Researcher: The binder covers a largely helical surface of baculoviral IAP repeat-containing protein 5-like, where a long helix bearing aromatic and aliphatic side chains meets the N-terminal region.

The target sequence is: MSEVPSRSSDKLLDYGRMYRLERRLETFKDWPFLEDCKCTPERMALAGFVHCPSESEPDVACCFFCLKELEGWEPDDDPWYEHAKRSPHCGFLNMKKDFDTLLATEFFKLEQQRLCIYIRKIGGQKIAQFREEVEQTRRNLQTLFSIAQYKDHSQPSPP

The starting minibinder, of 63 residues, is: NLIVIAMRLVPILYVFNISDDDSEDGKKEFNKLFDKLSKKEQFEVMKFRKQLKSALKELDEFD

Modelled complex:
Amino acid sequence: MSEVPSRSSDKLLDYGRMYRLERRLETFKDWPFLEDCKCTPERMALAGFVHCPSESEPDVACCFFCLKELEGWEPDDDPWYEHAKRSPHCGFLNMKKDFDTLLATEFFKLEQQRLCIYIRKIGGQKIAQFREEVEQTRRNLQTLFSIAQYKDHSQPSPP
Amino acid sequence: NLIVIAMRLVPILYVFNISDDDSEDGKKEFNKLFDKLSKKEQFEVMKFRKQLKSALKELDEFD
């Protein structure tokens, strides 16, 4: 198990392989919905999802193209419908051709879109991280002010 | 046919720019595949390569 932090570009490369259905399907090895459901691994993969499980959340799925993450799946959920509802402008969902019939120029346009989407998501995550760090610093300072005010009503310690 | 060539080119471009690995074998394979493309397709590859390089610089700045 690696302790080295992932680079921001790691998923960009990995997800570039996910235009292939079989590559997406391979990610659903530990997916919890196998039978008697609409959200089977096959249907999840057909809808553009890859499986992104964590120890606490075994049913997280992410679109390789638009990066929308969905969880809390139920057996009657239709993966394509849920994806289209949450990400109606997803370039994968709106492909008019089977992938194997794309022109090279069409493929490069899709990859340009995927790249742009990836950059926006990572940038947004870093901004959100920064805002959270600022808020935590603000809360820490408020705690220190409260402690300092309380000590001002007490006898100060000699240096 | 051409989609197969394009699909082999993109991983090579990612490796060049993510790993900073400009190996002679990688360059040779890229040129072999690139030369099979039409001029219009070659233009689109070079445009994408430029965009990829710029985007990876931005991602690296976030690390």
């Amino acid at each position: 198990m690696s302790e080295v932090p992932s680079r921001s570009s790691d998923k960009l490369l990995d997800y570039g392989r996910m235009y292939r259905l079989e590559r997406r399907l391979e990610t659903f090895k530990d997916w919890p919905f196998l039978e008697d459901c609409k959200c089977t691994p096959e249907r999840m993969a057909l809808a553009g999802f890859v499986h992104c499980p964590s120890e606490s959340e075994p049913d997280v799925a992410c679109c390789f193209f638009c990066l929308k993450e969905l969880e809390g799946w139920e057996p009657d959920d239709d993966p394509w419908y849920e994806h289209a509802k949450r990400s109606p402008h997803c370039g994968f969902l709106n492909m008019k051709k089977d992938f194997d019939t794309l022109l090279a120029t069409e493929f490069f346009k899709l990859e340009q879109q995927r790249l742009c989407i990836y950059i926006r998501k990572i940038g947004g995550q870093k901004i959100a991280q920064f805002r959270e760090e600022v808020e935590q610093t603000r809360r820490n300072l408020q705690t220190l002010f409260s402690i300092a005010q309380y000590k001002d009503h007490s006898q100060p310690s000699p240096p | 046919n051409l989609i197969v060539i394009a699909m082999r080119l993109v991983p090579i471009l990612y490796v060049f720019n993510i790993s900073d690995d400009d190996s002679e074998d990688g360059k040779k394979e890229f040129n072999k595949l690139f030369d099979k493309l039409s001029k219009k397709e070659q233009f689109e590859v070079m445009k994408f390569r430029k965009q990829l390089k710029s985007a990876l610089k931005e991602l690296d700045e976030f690390d």

How do they fit together?

Modeller: The structures and binding effects here are all inferred by computation, not observed. The binder's first helix runs from target F107 and F108 toward target L12 and L13. Its third helix follows the long target helix from A104 to K126.

Researcher: What does L13F do in the binder's first helix?

Modeller: The predicted effect is negative. The binder's L13 has no consistent contact with the target, and with phenylalanine there the complex cannot be placed reliably. The contacts do not explain the loss.

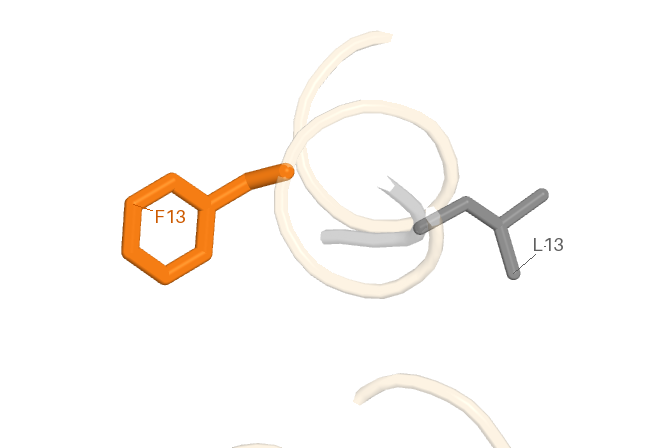
Binder L13F is overlaid on the parent pose, old side chain gray and new orange, with no target residue (blue in other close-ups) near enough to draw. The close-ups each come from a single predicted structure, whose polar contacts are dashed; the text goes by what most predictions agree on, which may be fewer bonds.

Researcher: And the neighbouring substitution, Y14W?

Modeller: It gives a poorer predicted binder. The tyrosine rests against target L12 and L13 and hydrogen-bonds to target E111 and R114. Tryptophan leaves the pose uncertain, perhaps because it is bulkier and lacks the hydroxyl.

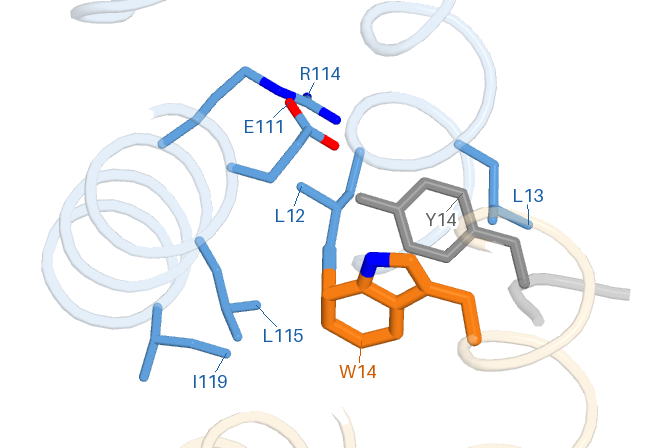
Y14W is shown with target L12, L13, E111, R114, L115 and I119.

Researcher: What about I18V, further along that helix?

Modeller: The predicted effect is neutral, so the parent sequence stays. Isoleucine touches target L13 and makes a backbone hydrogen bond to target R7, whereas valine only grazes R7. Those contacts seem to contribute little here.

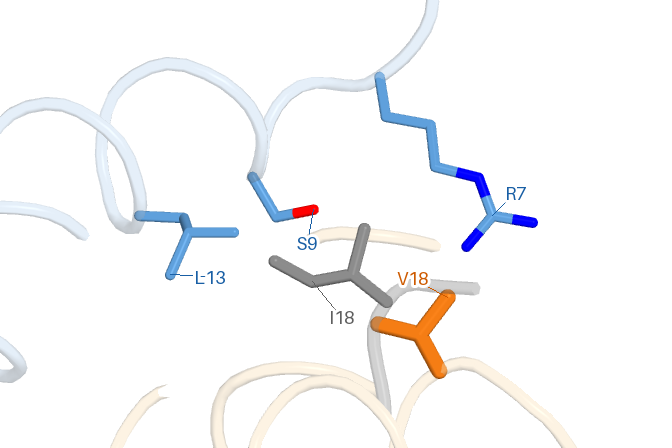
I18V is shown with target R7, S9 and L13.

Researcher: How does V10I+F48Y+L59F fare?

Modeller: This design is a far poorer predicted binder, with no dependable pose. In the parent sequence, binder V10 and F48 both meet target F108 and E111, while binder L59 nestles among target S8, S9, Y118, I119 and I122. Each substitution adds bulk at a packed position, so crowding is plausible, but none can be singled out.

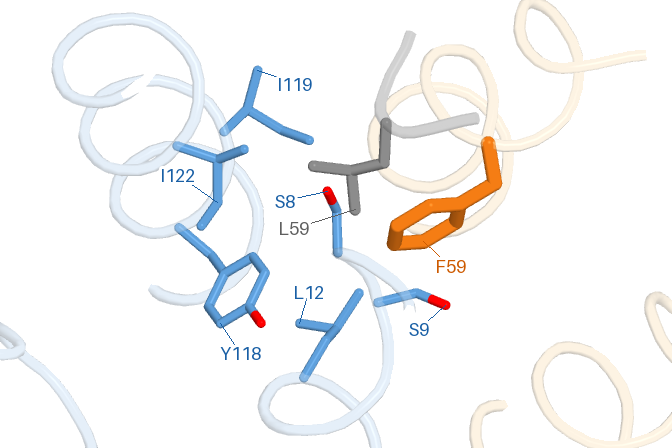
L59F is overlaid on the parent pose beside target S8, S9, L12, Y118, I119 and I122.

Researcher: And E44K+L52F+L56V, all in the third helix?

Modeller: The predicted effect is negative. Binder E44 lies against target T105, binder L52 against target L115, and binder L56 brushes target S9 and L12. The new design has no clear placement, which could reflect the charge reversal or either change in nonpolar shape.

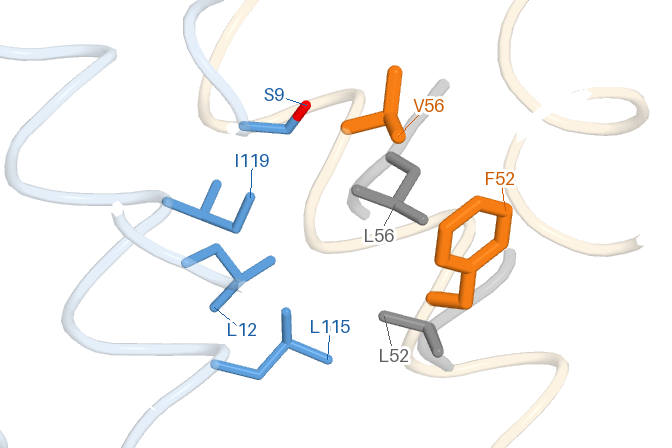
L52F and L56V are overlaid on the parent pose beside target S9, L12, L115 and I119.

Researcher: What happens with E58I in the same helix?

Modeller: It is a better predicted binder and becomes the parent sequence. Glutamate only skims target I119, and isoleucine makes no stable contact in this design. Elsewhere, binder I3 gains target F99 and binder D60 forms a salt bridge with target R7. Binder V10 and Y14 lose their contacts with target E111, as binder L52 does with target L115. The benefit may be indirect, since the local contacts do not account for it.

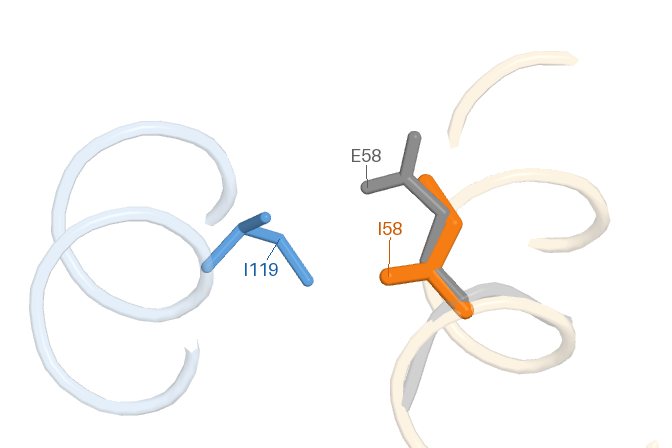
E58I is shown with target I119.

Researcher: What does L59F do by itself?

Modeller: Its predicted effect is negative. Phenylalanine keeps target S8, Y118 and I122 but gives up the leucine's contacts with S9 and I119. Nearby, binder F62 loses target I122, and binder D63 loses target R7. A flat ring apparently fits this junction less well than branched leucine.

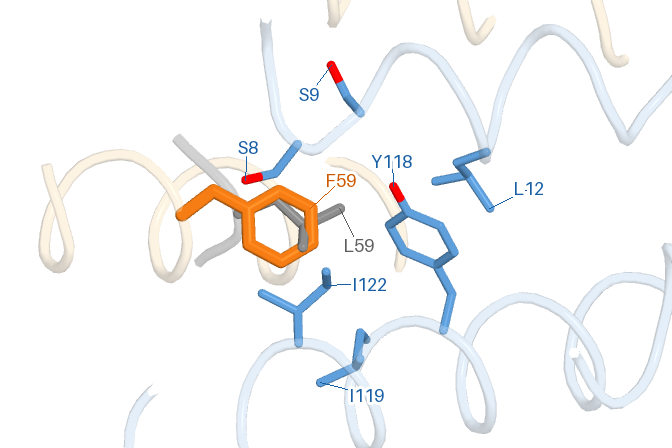
L59F is shown with target S8, S9, L12, Y118, I119 and I122.

Researcher: How about A6G+Q51N+L59Y?

Modeller: The predicted effect is strongly negative. Binder A6 normally sits against target F107 and F108, and binder Q51 against target Q112, but no reliable pose remains. Glycine may loosen the first helix, asparagine shortens the reach, and tyrosine puts another ring in the leucine's site. Their shares cannot be separated.

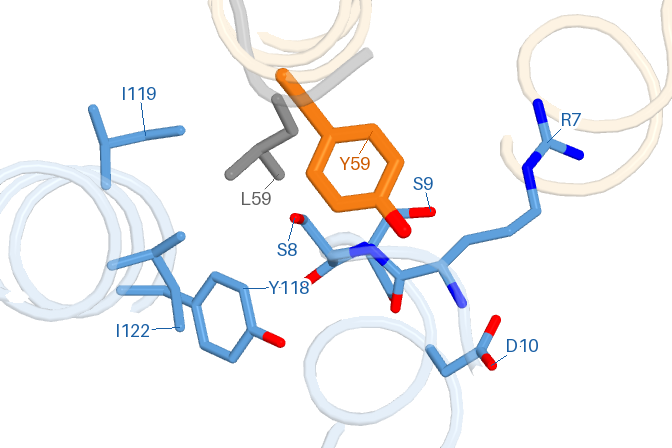
L59Y is overlaid on the parent pose near target residues including S8, S9, Y118, I119 and I122.

Researcher: And L2M+Y14V+L56S?

Modeller: That is a much poorer predicted binder, and its placement is unresolved. Binder L2 and L56 touch the target only lightly, while binder Y14 leans on target L12 and L13. Valine may be too short to cover those leucines, and serine removes nonpolar surface, though neither change is isolated.

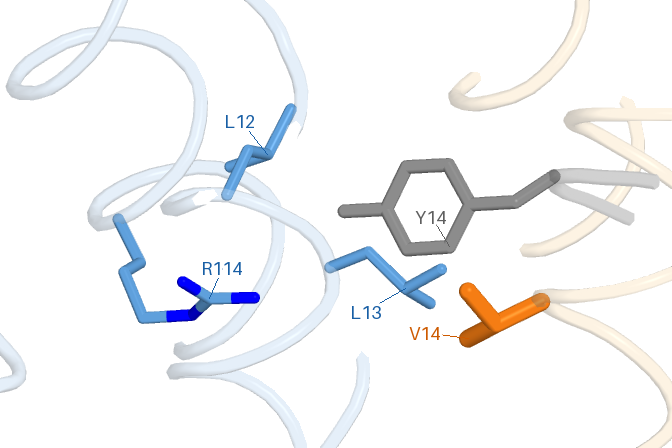
Y14V is overlaid on the parent pose beside target L12, L13 and R114.

Researcher: What comes of I18L+F48W+L59F?

Modeller: A large negative predicted effect. In the parent sequence, binder I18 just reaches target S9, and binder F48 lies on target F108 and E111. This design has no trustworthy pose, whereas L59F alone retains one, suggesting that the larger tryptophan, the change at 18 or both add to the damage.

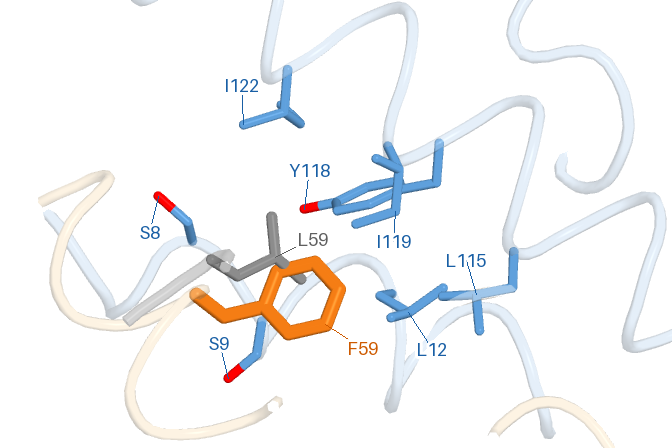
L59F is shown with target S8, S9, L12, L115, Y118, I119 and I122.

Researcher: How does N1H+F48Q+F62L compare?

Modeller: It is a poorer predicted binder. Histidine loses the faint contact of binder N1 with target D100. Glutamine at 48 keeps target F108 but not E111, and leucine at 62 only skims target I122, G123 and K126, which phenylalanine covers. The binder shifts, gaining contacts through its L52 and L56 while its I3 and A6 leave target F107. Losing the aromatic rings is a possible cause.

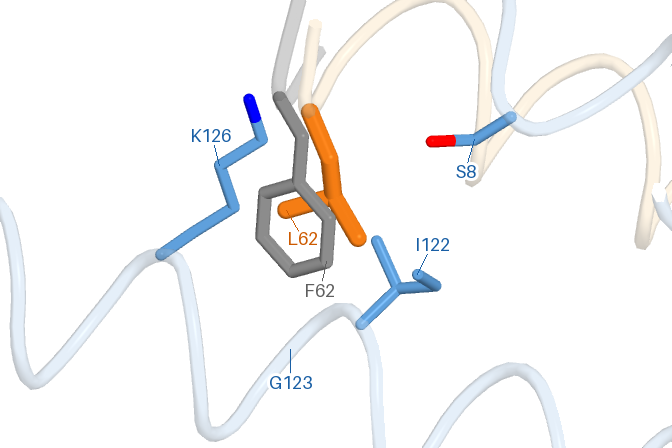
F62L is shown with target S8, I122, G123 and K126.

Researcher: What about M7E+L52R+A55L?

Modeller: The predicted effect is sharply negative, with no settled pose. Binder M7 lies among target R20, F99 and F107, binder L52 near target L12 and L115, and binder A55 against target L115 and I119. Charges in mostly nonpolar surroundings could be costly, as could extra bulk at 55.

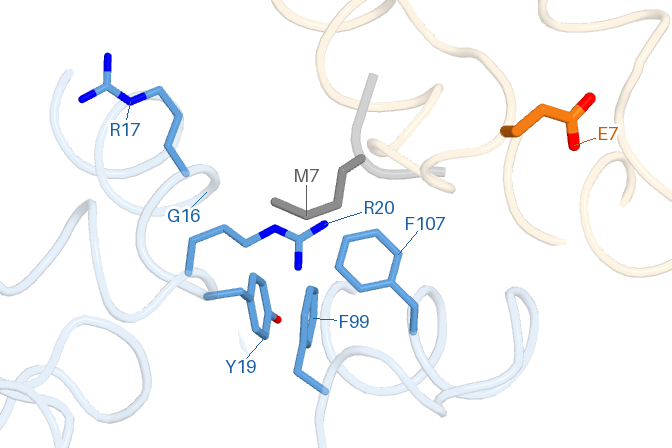
M7E is overlaid on the parent pose beside target G16, R17, Y19, R20, F99 and F107.

Researcher: And L56Q alone?

Modeller: It makes a far poorer predicted binder. Leucine only brushes target S9 and L12, yet with glutamine the pose becomes uncertain. Such light contacts do not explain so large a loss. Leucine may support the binder's own packing or occupy a space unsuited to a polar amide.

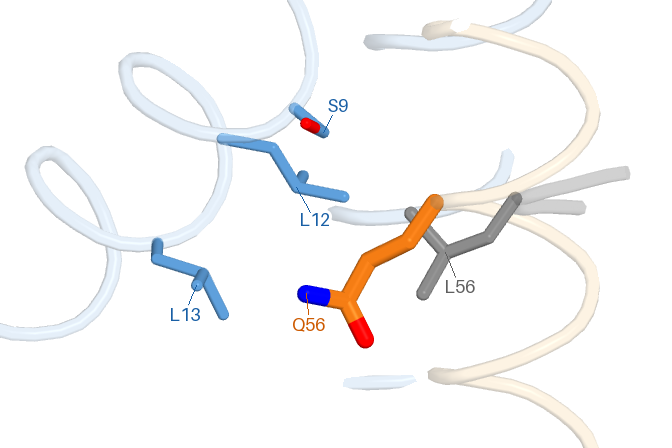
L56Q is shown with target S9, L12 and L13.

Researcher: What does L59E do?

Modeller: Its predicted effect is strongly negative. Leucine bridges target S8 and S9 to target Y118, I119 and I122, while glutamate yields no reliable arrangement. Burying a carboxylate there is probably costly. Together with L59F, this suggests the site selects for both nonpolar character and shape.

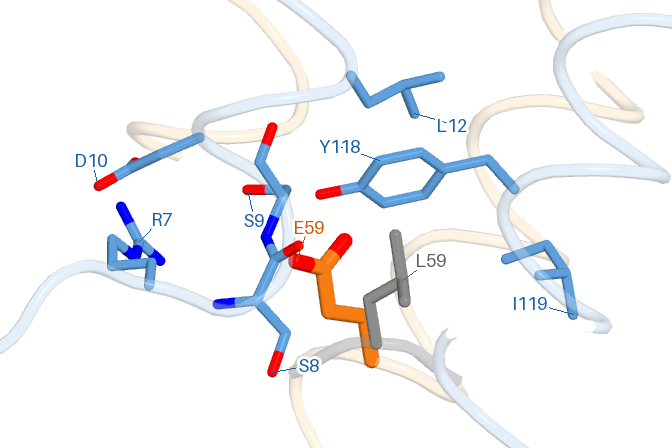
L59E is overlaid on the parent pose near target residues including S8, S9, Y118 and I119.

Researcher: How does Y14W fare now that the parent sequence carries E58I?

Modeller: It is again a poorer predicted binder. Tyrosine rests on target L12 and L13, but tryptophan holds no lasting contact. Binder I3 and A6 also lose target F107, so the larger ring may disturb the seating of the first helix.

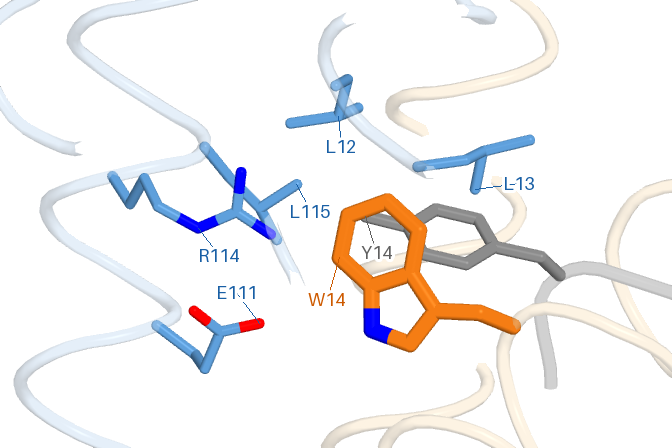
Y14W is shown with target L12, L13, E111, R114 and L115.

Researcher: And I3L+E41D+A55G?

Modeller: The predicted effect is positive, and all three enter the parent sequence. Leucine at 3 keeps target F99 and F107 and adds D100. The shorter aspartate only grazes target A104, T105 and F108, where glutamate rests on A104. Glycine loses target L115 and scarcely reaches I119. Binder L52 regains target L115, while binder F48 loses target F108. Leucine's different branching may suit the aromatic patch, but the gain belongs to the set.

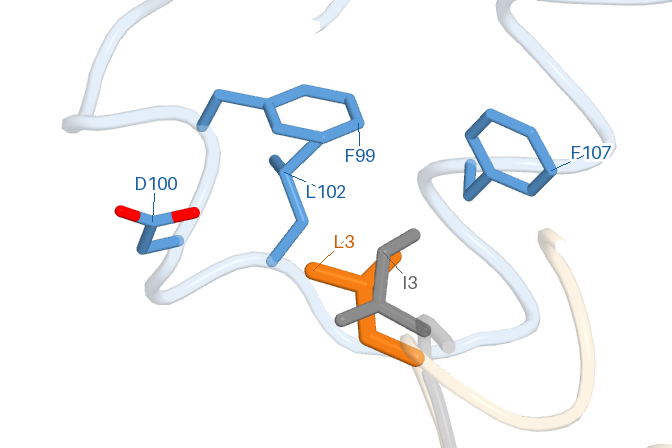
I3L is shown with target F99, D100, L102 and F107.

Researcher: What about P11D in the first helix?

Modeller: This design is a far better predicted binder and becomes the parent sequence. Proline has no regular target contact, whereas aspartate forms a salt bridge with target R17. Binder Y14, I18 and D41 gain packing against target E111, L12 and F108 respectively, although binder D63 loses target R7. Replacing proline also restores a backbone NH, so both charge pairing and a more regular helix may contribute.

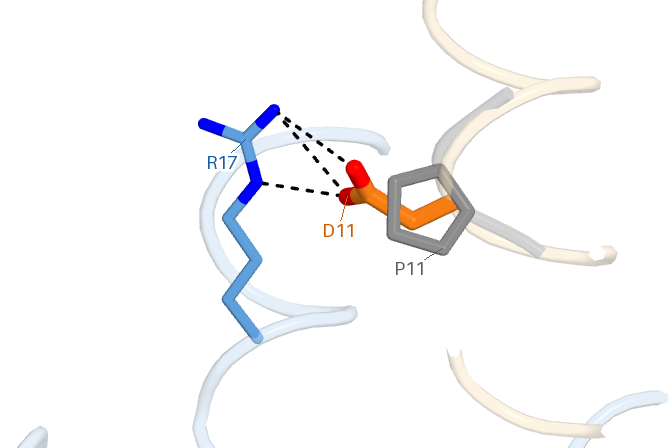
P11D is shown with target R17.

Researcher: What does L2A do near the binder's N-terminus?

Modeller: Predicted binding is essentially unchanged, and the parent sequence is kept. Either side chain only skims target A104, consistent with a peripheral position. Some packing disappears elsewhere, including binder A6 on target A104, without evident cost.

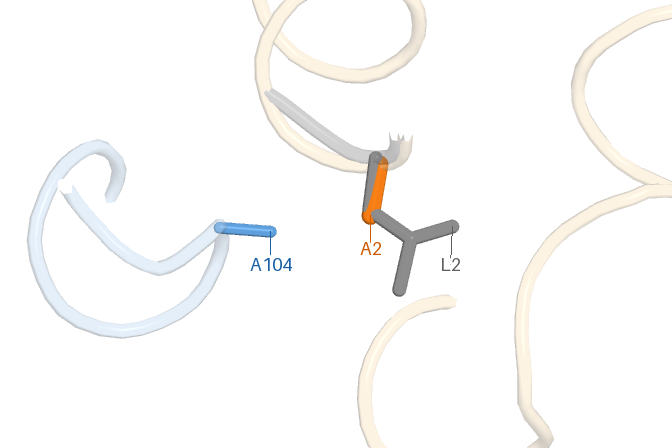
L2A is shown with target A104.

Researcher: And S19E+D41L+Q51S?

Modeller: The predicted effect is neutral, so these are not carried forward. Binder position 19 stays at the fringe, near target L13. Leucine at 41 meets target A104 instead of F108, and serine at 51 hydrogen-bonds to target Q112 in place of glutamine's packing. These positions may be tolerant, or their effects may cancel.

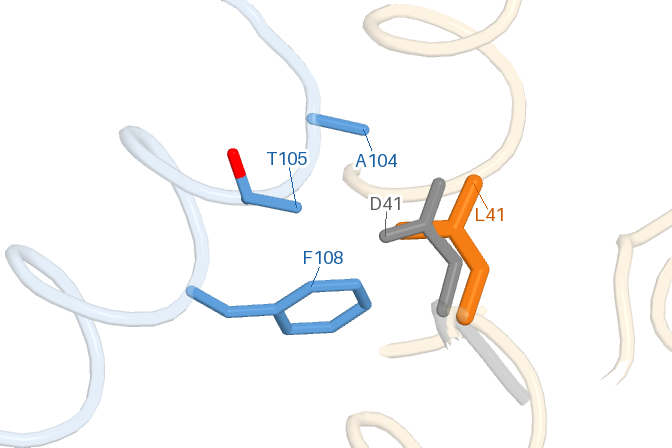
D41L is shown with target A104, T105 and F108.

Researcher: Which design comes out best overall?

Modeller: The one carrying I3L+P11D+E41D+A55G+E58I, a far better predicted binder than the start, with a confidently modelled interface.

Its sequence is: NLLVIAMRLVDILYVFNISDDDSEDGKKEFNKLFDKLSKKDQFEVMKFRKQLKSGLKILDEFD

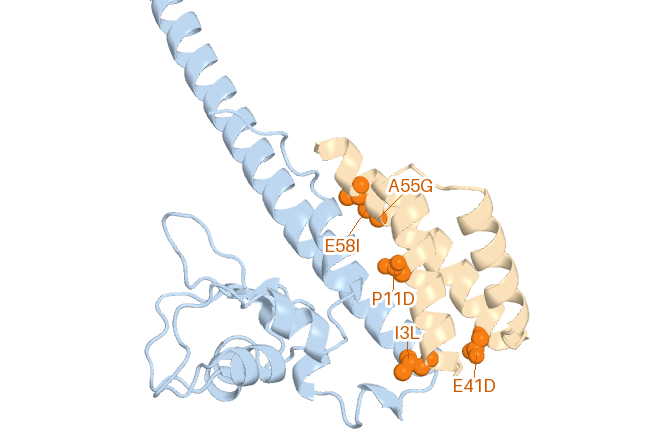
The whole final complex shows the target in pale blue and the binder in pale orange, with side chains that differ from the start as orange spheres.

Researcher: What does this target want from a binder?

Modeller: On the first helix, the predictions favor nonpolar side chains, binder L3, A6, M7 and V10, over the target's F99, F107 and F108 patch. They favor aspartate over proline at binder position 11, opposite target R17. At 14 they favor tyrosine, which in the final model covers target L12 and L13 and hydrogen-bonds to target E111 and R114.

On the third helix, they favor leucine at 56 and at 59, the latter fitted between the target's N-terminal region and its long helix. Binder F48, L52 and F62 also appear worth keeping, though that evidence comes from combined substitutions. Binder position 2 accepts alanine and 18 accepts valine, while 19, 41 and 51 may allow variation. The predictions argue against phenylalanine at binder position 13, tryptophan at 14, glutamine at 56, and an aromatic ring or negative charge at 59.